The target was a small protein of the DUF4404 family, and the binder was an antibody Fv made of a VH and a VL chain. The site spanned parts of the target's helices and the loops beside them, a surface rich in arginine with a few acidic residues and histidines mixed in.

Target sequence: MALENLQDASETLEQAAADAEDDEIRERITTQAEQLGKLAERERGPDHGRLARHMHALQDLVDDTDGDLAAQIDDALASVRAYRETVSGV

Starting antibody: VH: QVQLQQSGPRLVRPSQTLSLTCAISGDSIESSFEWWSWIRQSPSRGLEWLGRTNYREAEYNYYAVSVKSRITVNPDTSRNQFTLQLNSVTPEDTALYYCARDDDDDGGSYYFAYWGQGTLVTVSS VL: QSALTQPASVSGSPGQSITISCTGTSSDIGADNFVSWYQQHPDKAPKVLLYDVSKRPSGVSSRFSGSKSGNTASLTISGLQAEDQADYHCSSEAGIGTYVFGGGTKLTVL

Folding the sequences together gives this model.
């Protein structure tokens, strides 16, 4: 199901947040995990604009982190991208 | 403090193209993640959302089914504004036209947080 | 003809509570909480009162509340005041990234 990718991203980010040592980084990751989780529970998935906002925030997090934490966030970003590929245009 | 200022003609002849402009202050259409909509209002039809654009995602503009064959909404980053073009107008397109910014909220849907002042457009011979 | 159905008019006395309904098809108002409400005074642009069914933007009085049951959303105005006399419009996301409005309700404060 298309929304499974958003749920996967949310779960990956929950784990990343648990592993984050920096309070600001952890809060930013937690925010994305919560928002993506809410979107994954909806009957109708988000549009391209909503997805682009989350992808930009996740990319910024990847850029602001390193090592295993950055890899975890990048995995979540890949899941959001995979979902976005299922959303029709227009 | 976001403000939207509309401009454009008030009279358009049938079969012509209606063109309206919405200038933005207090935000940047180039850098904003928010969406920019056109909405119209008539006594017989009430409020009608027409379409929306975002510069970062311009290939994914969204349009109402009722007008999508005739409408274009475009960002203009050089003037920090966005435009409405509605082709092949008829008297049924006579309405008060508004521009708006579509704000989103944490995991919610969009809502129209800021509105322009409105432009009454009459389509007649 | 509006995609969302609202009563054409409602009325109430100062201090009372009133409720305005907004009904759509399951595709226009379904399980998701996509309903927003707007207040419009004469010759003015609409102003958002509620979004996501029941959330208030900063600066909107807590006298305005919202709910949804089935395919019907409701706006409730408590402690009715003279300045609440206005038109009220509901909106919903009817498809991915697309929106519809109700026909509007004129509220008269007697």
């Amino acid at each position: 199901m298309a929304l499974e990718n958003l749920q996967d991203a949310s779960e990956t980010l929950e784990q990343a947040a648990a592993d984050a040592e920096d309070d600001e980084i952890r809060e930013r990751i937690t925010t994305q995990a919560e928002q993506l989780g809410k979107l994954a529970e909806r009957e109708r998935g988000p549009d391209h604009g909503r997805l682009a906002r989350h992808m930009h925030a996740l990319q910024d997090l990847v850029d602001d982190t390193d090592g295993d934490l950055a890899a975890q966030i990048d995995d979540a970003l890949a899941s959001v991208r995979a979902y976005r590929e299922t959303v029709s245009g227009v | 403090q976001v403000q939207l200022q509309q401009s454009g003609p008030r009279l358009v002849r049938p079969s012509q193209t209606l063109s309206l402009t919405c200038a933005i202050s207090g935000d940047s259409i180039e850098s904003s993640f928010e969406w920019w909509s056109w909405i119209r209002q008539s006594p017989s039809r009430g409020l009608e959302w027409l379409g929306r654009t975002n510069y970062r995602e311009a290939e994914y503009n969204y349009y109402a089914v009722s007008v999508k064959s005739r409408i274009t909404v475009n960002p203009d980053t050089s003037r920090n504004q966005f435009t409405l073009q509605l082709n092949s107008v008829t008297p049924e397109d006579t309405a008060l036209y508004y521009c708006a910014r579509d704000d989103d909220d944490d995991g919610g849907s969009y809502y129209f947080a800021y509105w322009g002042q409105g432009t009454l457009v009459t389509v007649s011979s | 003809q509006s995609a969302l159905t609202q009563p054409a008019s409602v009325s109430g006395s100062p201090g009372q509570s009133i409720t305005i309904s907004c009904t759509g098809t399951s595709s226009d108002i379904g399980a998701d909480n996509f309903v927003s409400w707007y207040q419009q005074h004469p010759d003015k642009a609409p102003k958002v009162l509620l979004y996501d069914v029941s959330k208030r933007p900063s600066g909107v009085s807590s006298r305005f509340s919202g709910s949804k049951s089935g395919n019907t959303a409701s706006l409730t105005i408590s402690g009715l005041q003279a300045e609440d006399q206005a038109d009220y419009h509901c909106s919903s996301e009817a498809g991915i990234g697309t929106y519809v409005f109700g026909g509007g309700t004129k509220l008269t404060v007697l």

Every structure and outcome here was computed, and none was tested at the bench. Residues are numbered sequentially along each chain, not by an antibody scheme. Antibody residues carry a VH or VL label, and unlabelled ones belong to the target. Each design was built on the best one so far, called the reference, and compared with it.

The first design was VH D104G + VL D32M. VH Asp104, in CDR-H3, formed salt bridges with Arg50 and Arg53. VL Asp32, in CDR-L1, lay against Arg42 and the like-charged Glu43 and hydrogen-bonded to the backbone of Glu43 and Arg44. The variant was predicted to bind about as well as the reference, which stayed in place. The pose shifted, the glycine only grazed Arg53, and the methionine rested on Arg42. Relief from repulsion near Glu43 may have offset the lost bonds.

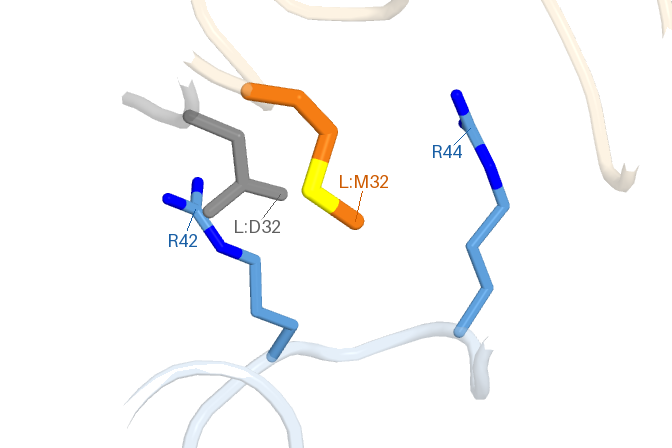
VL D32M with the old binder laid onto the new pose, showing the old side chain in gray, the new one in orange, and the target's Arg42 and Arg44 in blue. Each close-up shows one of several predicted models, with close polar atoms joined by dashes; the discussion ignores those that don't recur across predictions.

Next came VH Y110N + VL A94D. VH Tyr110, in CDR-H3, leaned on Asp47 and hydrogen-bonded to it and to the Arg50 backbone, while VL Ala94, in CDR-L3, bonded to Arg44 through its own backbone. With these swaps, predicted binding weakened sharply. No reliable pose emerged, so the cause was uncertain, though losing an aromatic ring and adding an acid near the loop carrying Asp47 were both plausible costs.

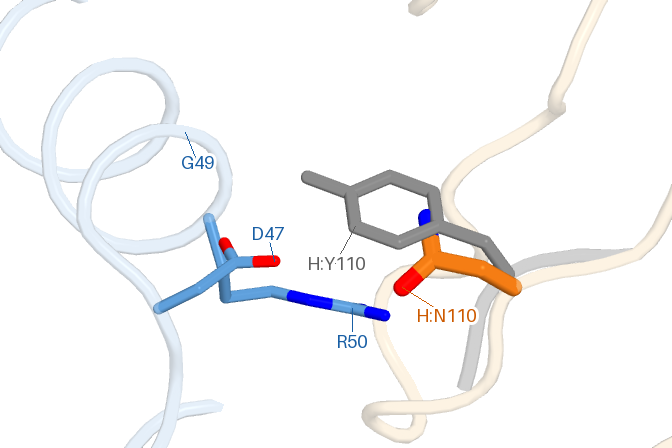
VH Y110N, with the variant laid onto the earlier design's pose beside Asp47, Gly49 and Arg50.

VH E57D + VL G95S made two small changes. VH Glu57, in CDR-H2, touched Ala52 and paired with Arg84, and VL Gly95, in CDR-L3, brushed Arg44. The combination was computed to be unfavorable for binding. Both new residues kept those contacts, but VL Ser27 lost its backbone hydrogen bond to Arg44. Perhaps the VL loop needed glycine's flexibility, although the contacts explained little.

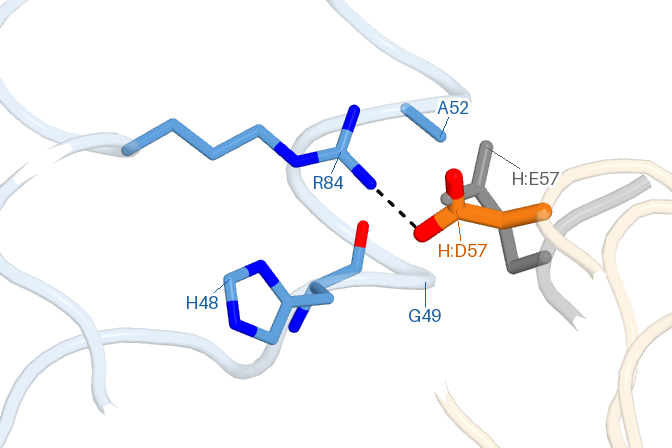
VH E57D with His48, Gly49, Ala52 and Arg84.

VH N54L + A58E changed two CDR-H2 residues that had no lasting contact with the target. Predicted binding after these swaps was stronger, and the design became the reference. VH Leu54 only skimmed Gly49, and VH Glu58 made no steady contact, but their neighbors rearranged. VH Phe33 gained Ala52 and VH Arg56 engaged His56, while the salt bridges from VH Glu34 to Arg53 and VH Glu57 to Arg84 disappeared. The benefit probably came from how the loops settled, and neither swap could be credited alone.

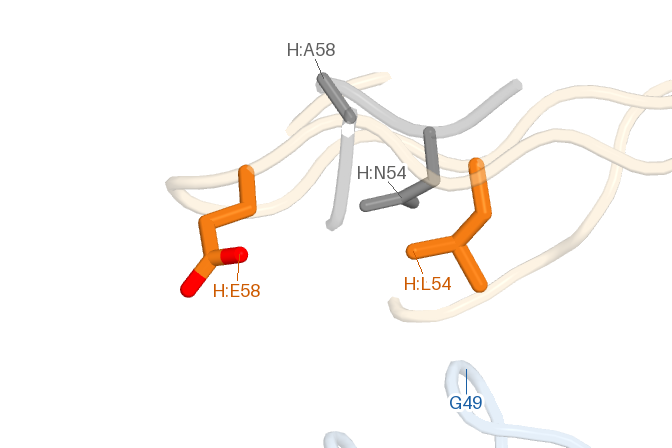
VH N54L + A58E near Gly49.

In VH G107D + VL I96E, two uncharged residues became acids. VH Gly107, in CDR-H3, lightly touched Lys38, Leu39, Arg42 and Arg50, and VL Ile96, in CDR-L3, sat against Arg44 and Asp47. In terms of modelled binding, this was a step backward from the reference. VH Asp107 gained a salt bridge to Lys38, but VL Glu96 merely grazed Ser88, and VH Arg56 let go of His56. Putting an acid where a hydrophobic side chain had met Asp47 likely cost more than the new bridge returned.

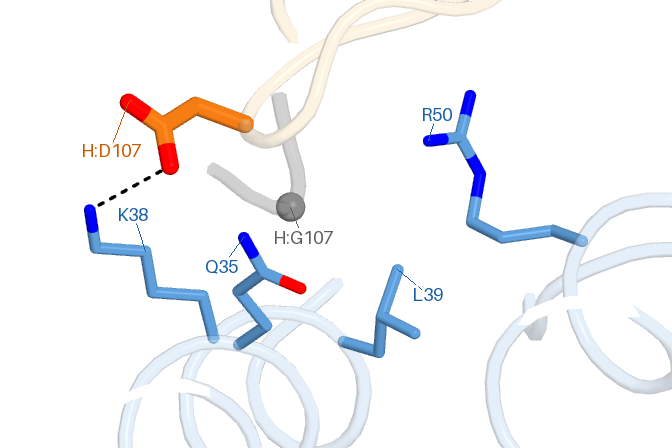
VH G107D with Gln35, Lys38, Leu39 and Arg50.

VH D104W + VL E93W turned two acids into tryptophans. VH Asp104 paired with Arg50 and Arg53, and VL Glu93, in CDR-L3, held Arg44 by a salt bridge and a backbone hydrogen bond. The swaps made for a far worse predicted binder. VH Trp104 lay against both of its arginines without offering a countercharge, and VL Trp93 scarcely reached Gly45. Since VH Asp104 had been removed earlier at no net cost, suspicion fell on the added bulk or the loss of VL Glu93.

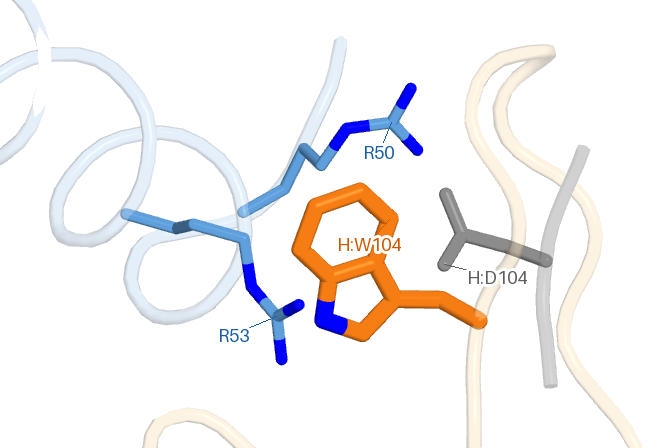
VH D104W beside Arg50 and Arg53.

VH Y60H + VL F34L altered two aromatic residues. VH Tyr60, in CDR-H2, covered His48 and Ala52 and hydrogen-bonded to Arg84, while VL Phe34, in CDR-L1, rested on Arg42. This variant was expected to bind less tightly than the reference. The histidine kept only His48, and the leucine made glancing contact with Arg42 and Arg44. The smaller side chains apparently could not replace tyrosine's reach or the flat face that phenylalanine offers an arginine.

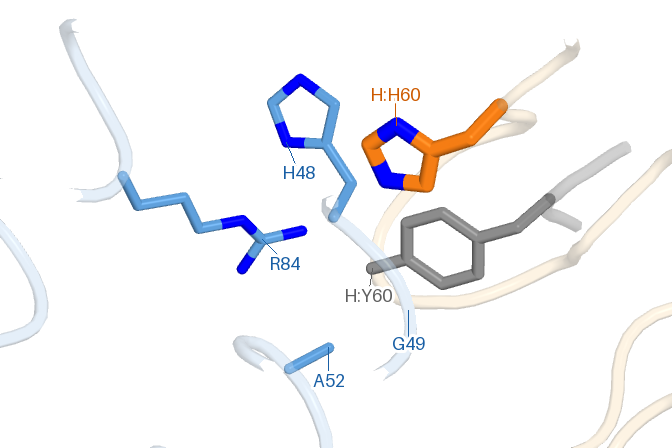
VH Y60H with His48, Gly49, Ala52 and Arg84.

VH E30G + E59R replaced glutamates in CDR-H1 and CDR-H2, neither in steady contact with the target. With this pair, predicted binding improved, and both swaps were carried into a new reference. The new residues also stayed off the target, but VH Glu58 now formed a salt bridge with Arg84, while VH Arg56 lost its packing against His56. Reversing the charge next to VH Glu58 may have helped orient it, though the glycine could also have contributed.

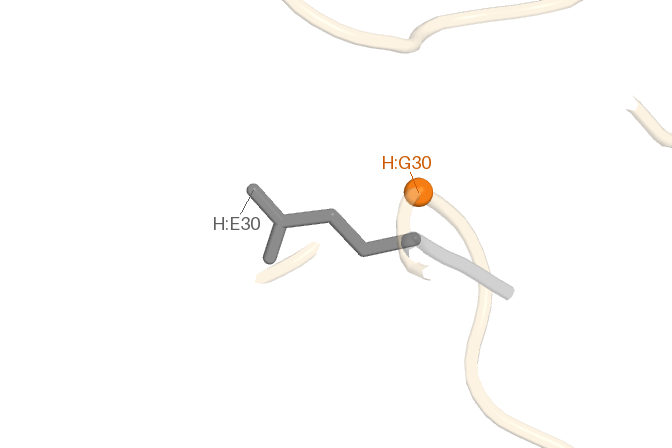
VH E30G, with no target residue close enough to be drawn.

The next design was VH F33P + Y110N. VH Phe33, in CDR-H1, spread across Ala52, Arg53 and His56, and VH Tyr110 hydrogen-bonded to Asp47 and leaned on Arg50. The pair was strongly unfavorable for computed binding. Proline reached only Arg53, and asparagine bonded to Arg50 but left Asp47. Removing two rings probably uncovered too much of the site, and VH Y110N had now appeared in two large predicted losses.

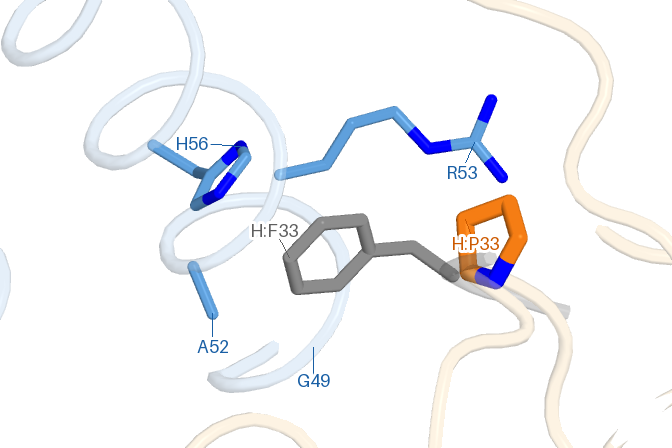
VH F33P with Gly49, Ala52, Arg53 and His56.

VL S27N + D32W reworked CDR-L1. The backbone of VL Ser27 bonded to Arg44, and VL Asp32 nestled against Arg42 and Glu43, bonding to the backbone of Glu43 and Arg44. Modelled binding after these swaps was much weaker, and the antibody could not be placed with confidence. Methionine had been tolerated at VL position 32 in another pairing, so tryptophan's rigid bulk was a possible cause, but there were no contacts to confirm it.

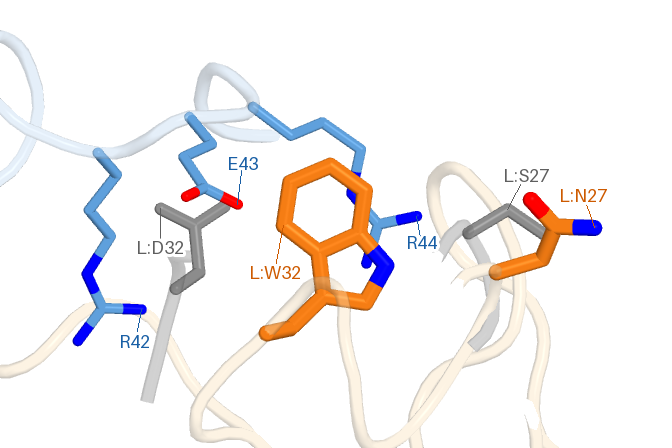
VL S27N + D32W with Arg42, Glu43 and Arg44.

VH Y111W + VL I96V enlarged one side chain and trimmed another. VH Tyr111, in CDR-H3, had no stable target contact, while VL Ile96 lay against Arg44 and Asp47. In terms of predicted binding, this was an improvement, and it became the reference. Valine kept both contacts, and the tryptophan made no steady ones. Elsewhere, VH Trp35 gained a hydrogen bond to Asp47, the VH Phe33 backbone bonded to Arg53, and VH Leu54 settled onto Gly49, although backbone bonds to Arg50 and Glu43 were lost. The swaps seemed to work indirectly, by adjusting the fit of other residues.

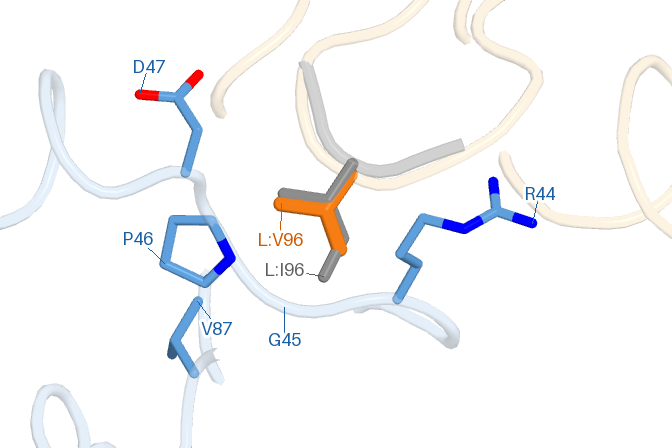
VL I96V with Arg44, Gly45, Pro46, Asp47 and Val87.

Then came VH L54M + G108E. VH Leu54 sat on Gly49, and VH Gly108, in CDR-H3, bonded to Arg42 through its backbone. The swaps made for a worse binder in the prediction. Both contacts survived, but the glutamate found no salt bridge, VH Trp35 lost its bond to Asp47, and VH Asp106 no longer pressed against Lys38. Giving the glycine position a side chain may have disturbed the loop without earning anything back.

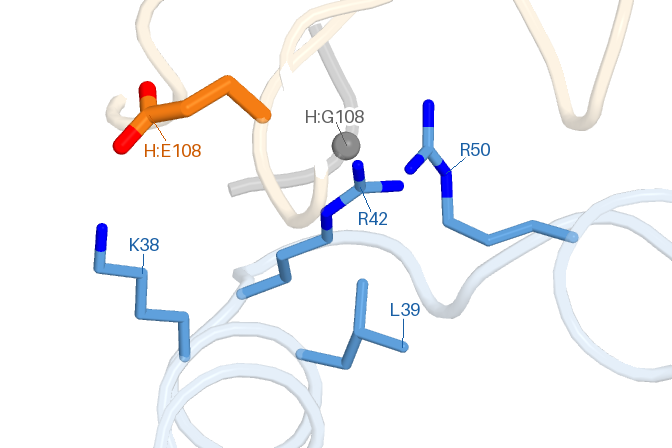
VH G108E with Lys38, Leu39, Arg42 and Arg50.

VH W35S + D104E involved both CDR-H1 and CDR-H3. VH Trp35 covered Asp47 and Gly49 and hydrogen-bonded to Asp47, while VH Asp104 paired with Arg53. The variant was predicted to bind less tightly than the reference. Serine made no lasting contact, and the longer acid switched partners to Arg50. The gap left by tryptophan was a likely cause, though the redirected salt bridge could have shared the blame.

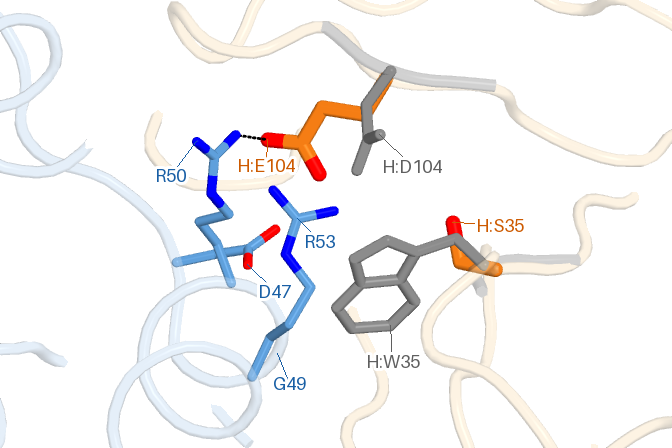
VH W35S + D104E with Asp47, Gly49, Arg50 and Arg53.

In VH F33V + VL G30D, the outgoing phenylalanine spanned Ala52, Arg53 and His56, and the glycine, in CDR-L1, just brushed Glu43. With these swaps, computed binding weakened greatly. Valine kept the backbone bond and packing with Arg53 but lost Ala52 and His56, as proline had, and VH Arg56 lost its bond to His56. That suggested the helix needed a broad side chain here. VL Asp30 also sat near the like-charged Glu43, which may have added a penalty.

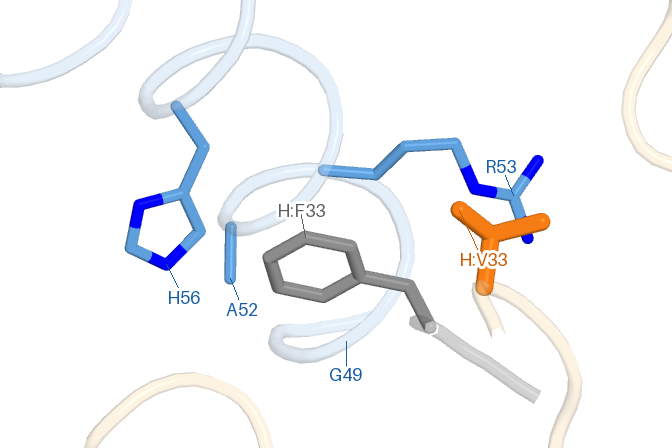
VH F33V with Gly49, Ala52, Arg53 and His56.

VH D106Q + VL G95I changed the third CDR of each chain. VH Asp106 hydrogen-bonded to Gln35, formed a salt bridge with Lys38 and held Arg50 through its backbone, while VL Gly95 grazed Arg44. The pair was predicted to be highly unfavorable for binding. Glutamine kept the Gln35 bond and touched Arg53 but lost Lys38 and Arg50. Isoleucine made no steady contact, and the bridge from VL Glu93 to Arg44 broke. Both the missing charge and a distorted CDR-L3 could have mattered, the latter fitting the earlier result with serine.

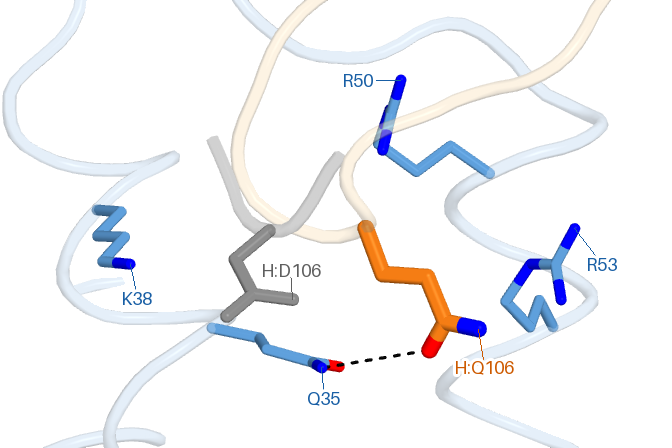
VH D106Q with Gln35, Lys38, Arg50 and Arg53.

VH D104Q + VL E93Y exchanged two acids for neutral polar residues. VH Asp104 paired with Arg53, and VL Glu93 with both Arg42 and Arg44. Expected binding after the swaps was far weaker. There was no trustworthy pose to inspect, but the result echoed the double tryptophan design and suggested that these arginines needed at least one of the two acids.

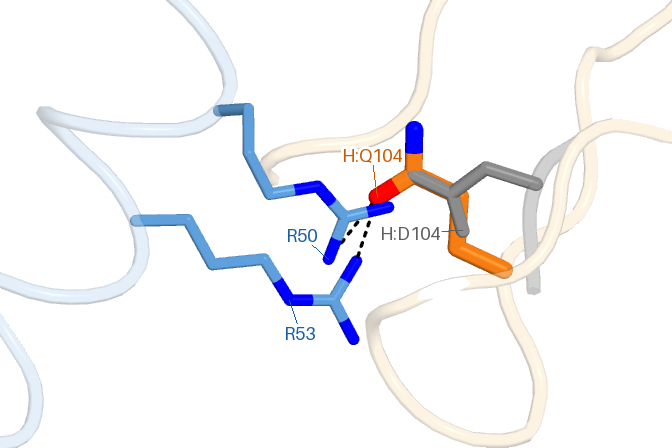
VH D104Q with Arg50 and Arg53.

The best design overall carried VH E30G + N54L + A58E + E59R + Y111W and VL I96V. It was predicted to bind far better than the starting antibody, with a confidently modelled interface.

Final antibody: VH: QVQLQQSGPRLVRPSQTLSLTCAISGDSIGSSFEWWSWIRQSPSRGLEWLGRTLYREERYNYYAVSVKSRITVNPDTSRNQFTLQLNSVTPEDTALYYCARDDDDDGGSYWFAYWGQGTLVTVSS VL: QSALTQPASVSGSPGQSITISCTGTSSDIGADNFVSWYQQHPDKAPKVLLYDVSKRPSGVSSRFSGSKSGNTASLTISGLQAEDQADYHCSSEAGVGTYVFGGGTKLTVL

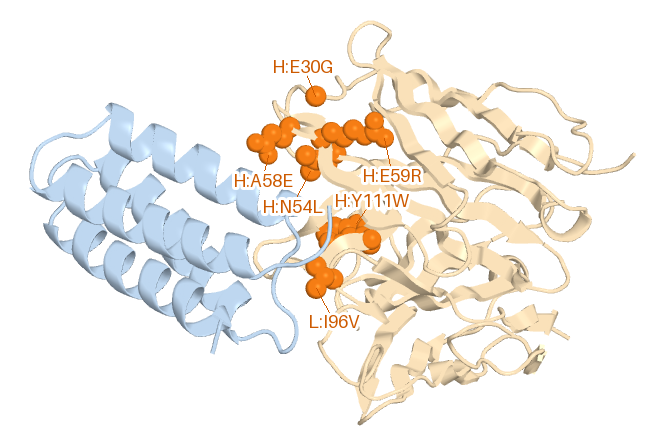
The whole final complex, with the target in pale blue, the binder in pale orange and the side chains that differ from the start as orange spheres.

Against this target, the predictions favored well-placed acids facing the basic residues: VH Glu58 at Arg84, VH Asp104 at Arg53, VH Asp106 at Lys38, and VL Glu93 at Arg42 and Arg44. They also favored aromatic cover, with VH Phe33 across Ala52, Arg53 and His56, VH Tyr60 by His48 and Arg84, and VL Phe34 on Arg42. Asp47 was best surrounded by the positive charge of VH Arg52, hydrogen bonds from VH Trp35 and VH Tyr110, and packing from VH Tyr62 and the small, hydrophobic VL Val96.

The predictions went against designs that shrank those aromatics, replaced the glycines at VL 30, VL 95, VH 107 or VH 108, put acids beside Glu43 or Asp47, brought tryptophan to VL 32, or removed VH Asp104 and VL Glu93 together. Because swaps always came in pairs, each single-position lesson remained an inference. The predicted gains came from keeping the main contacts while making a conservative trim at the interface and changing residues just outside it.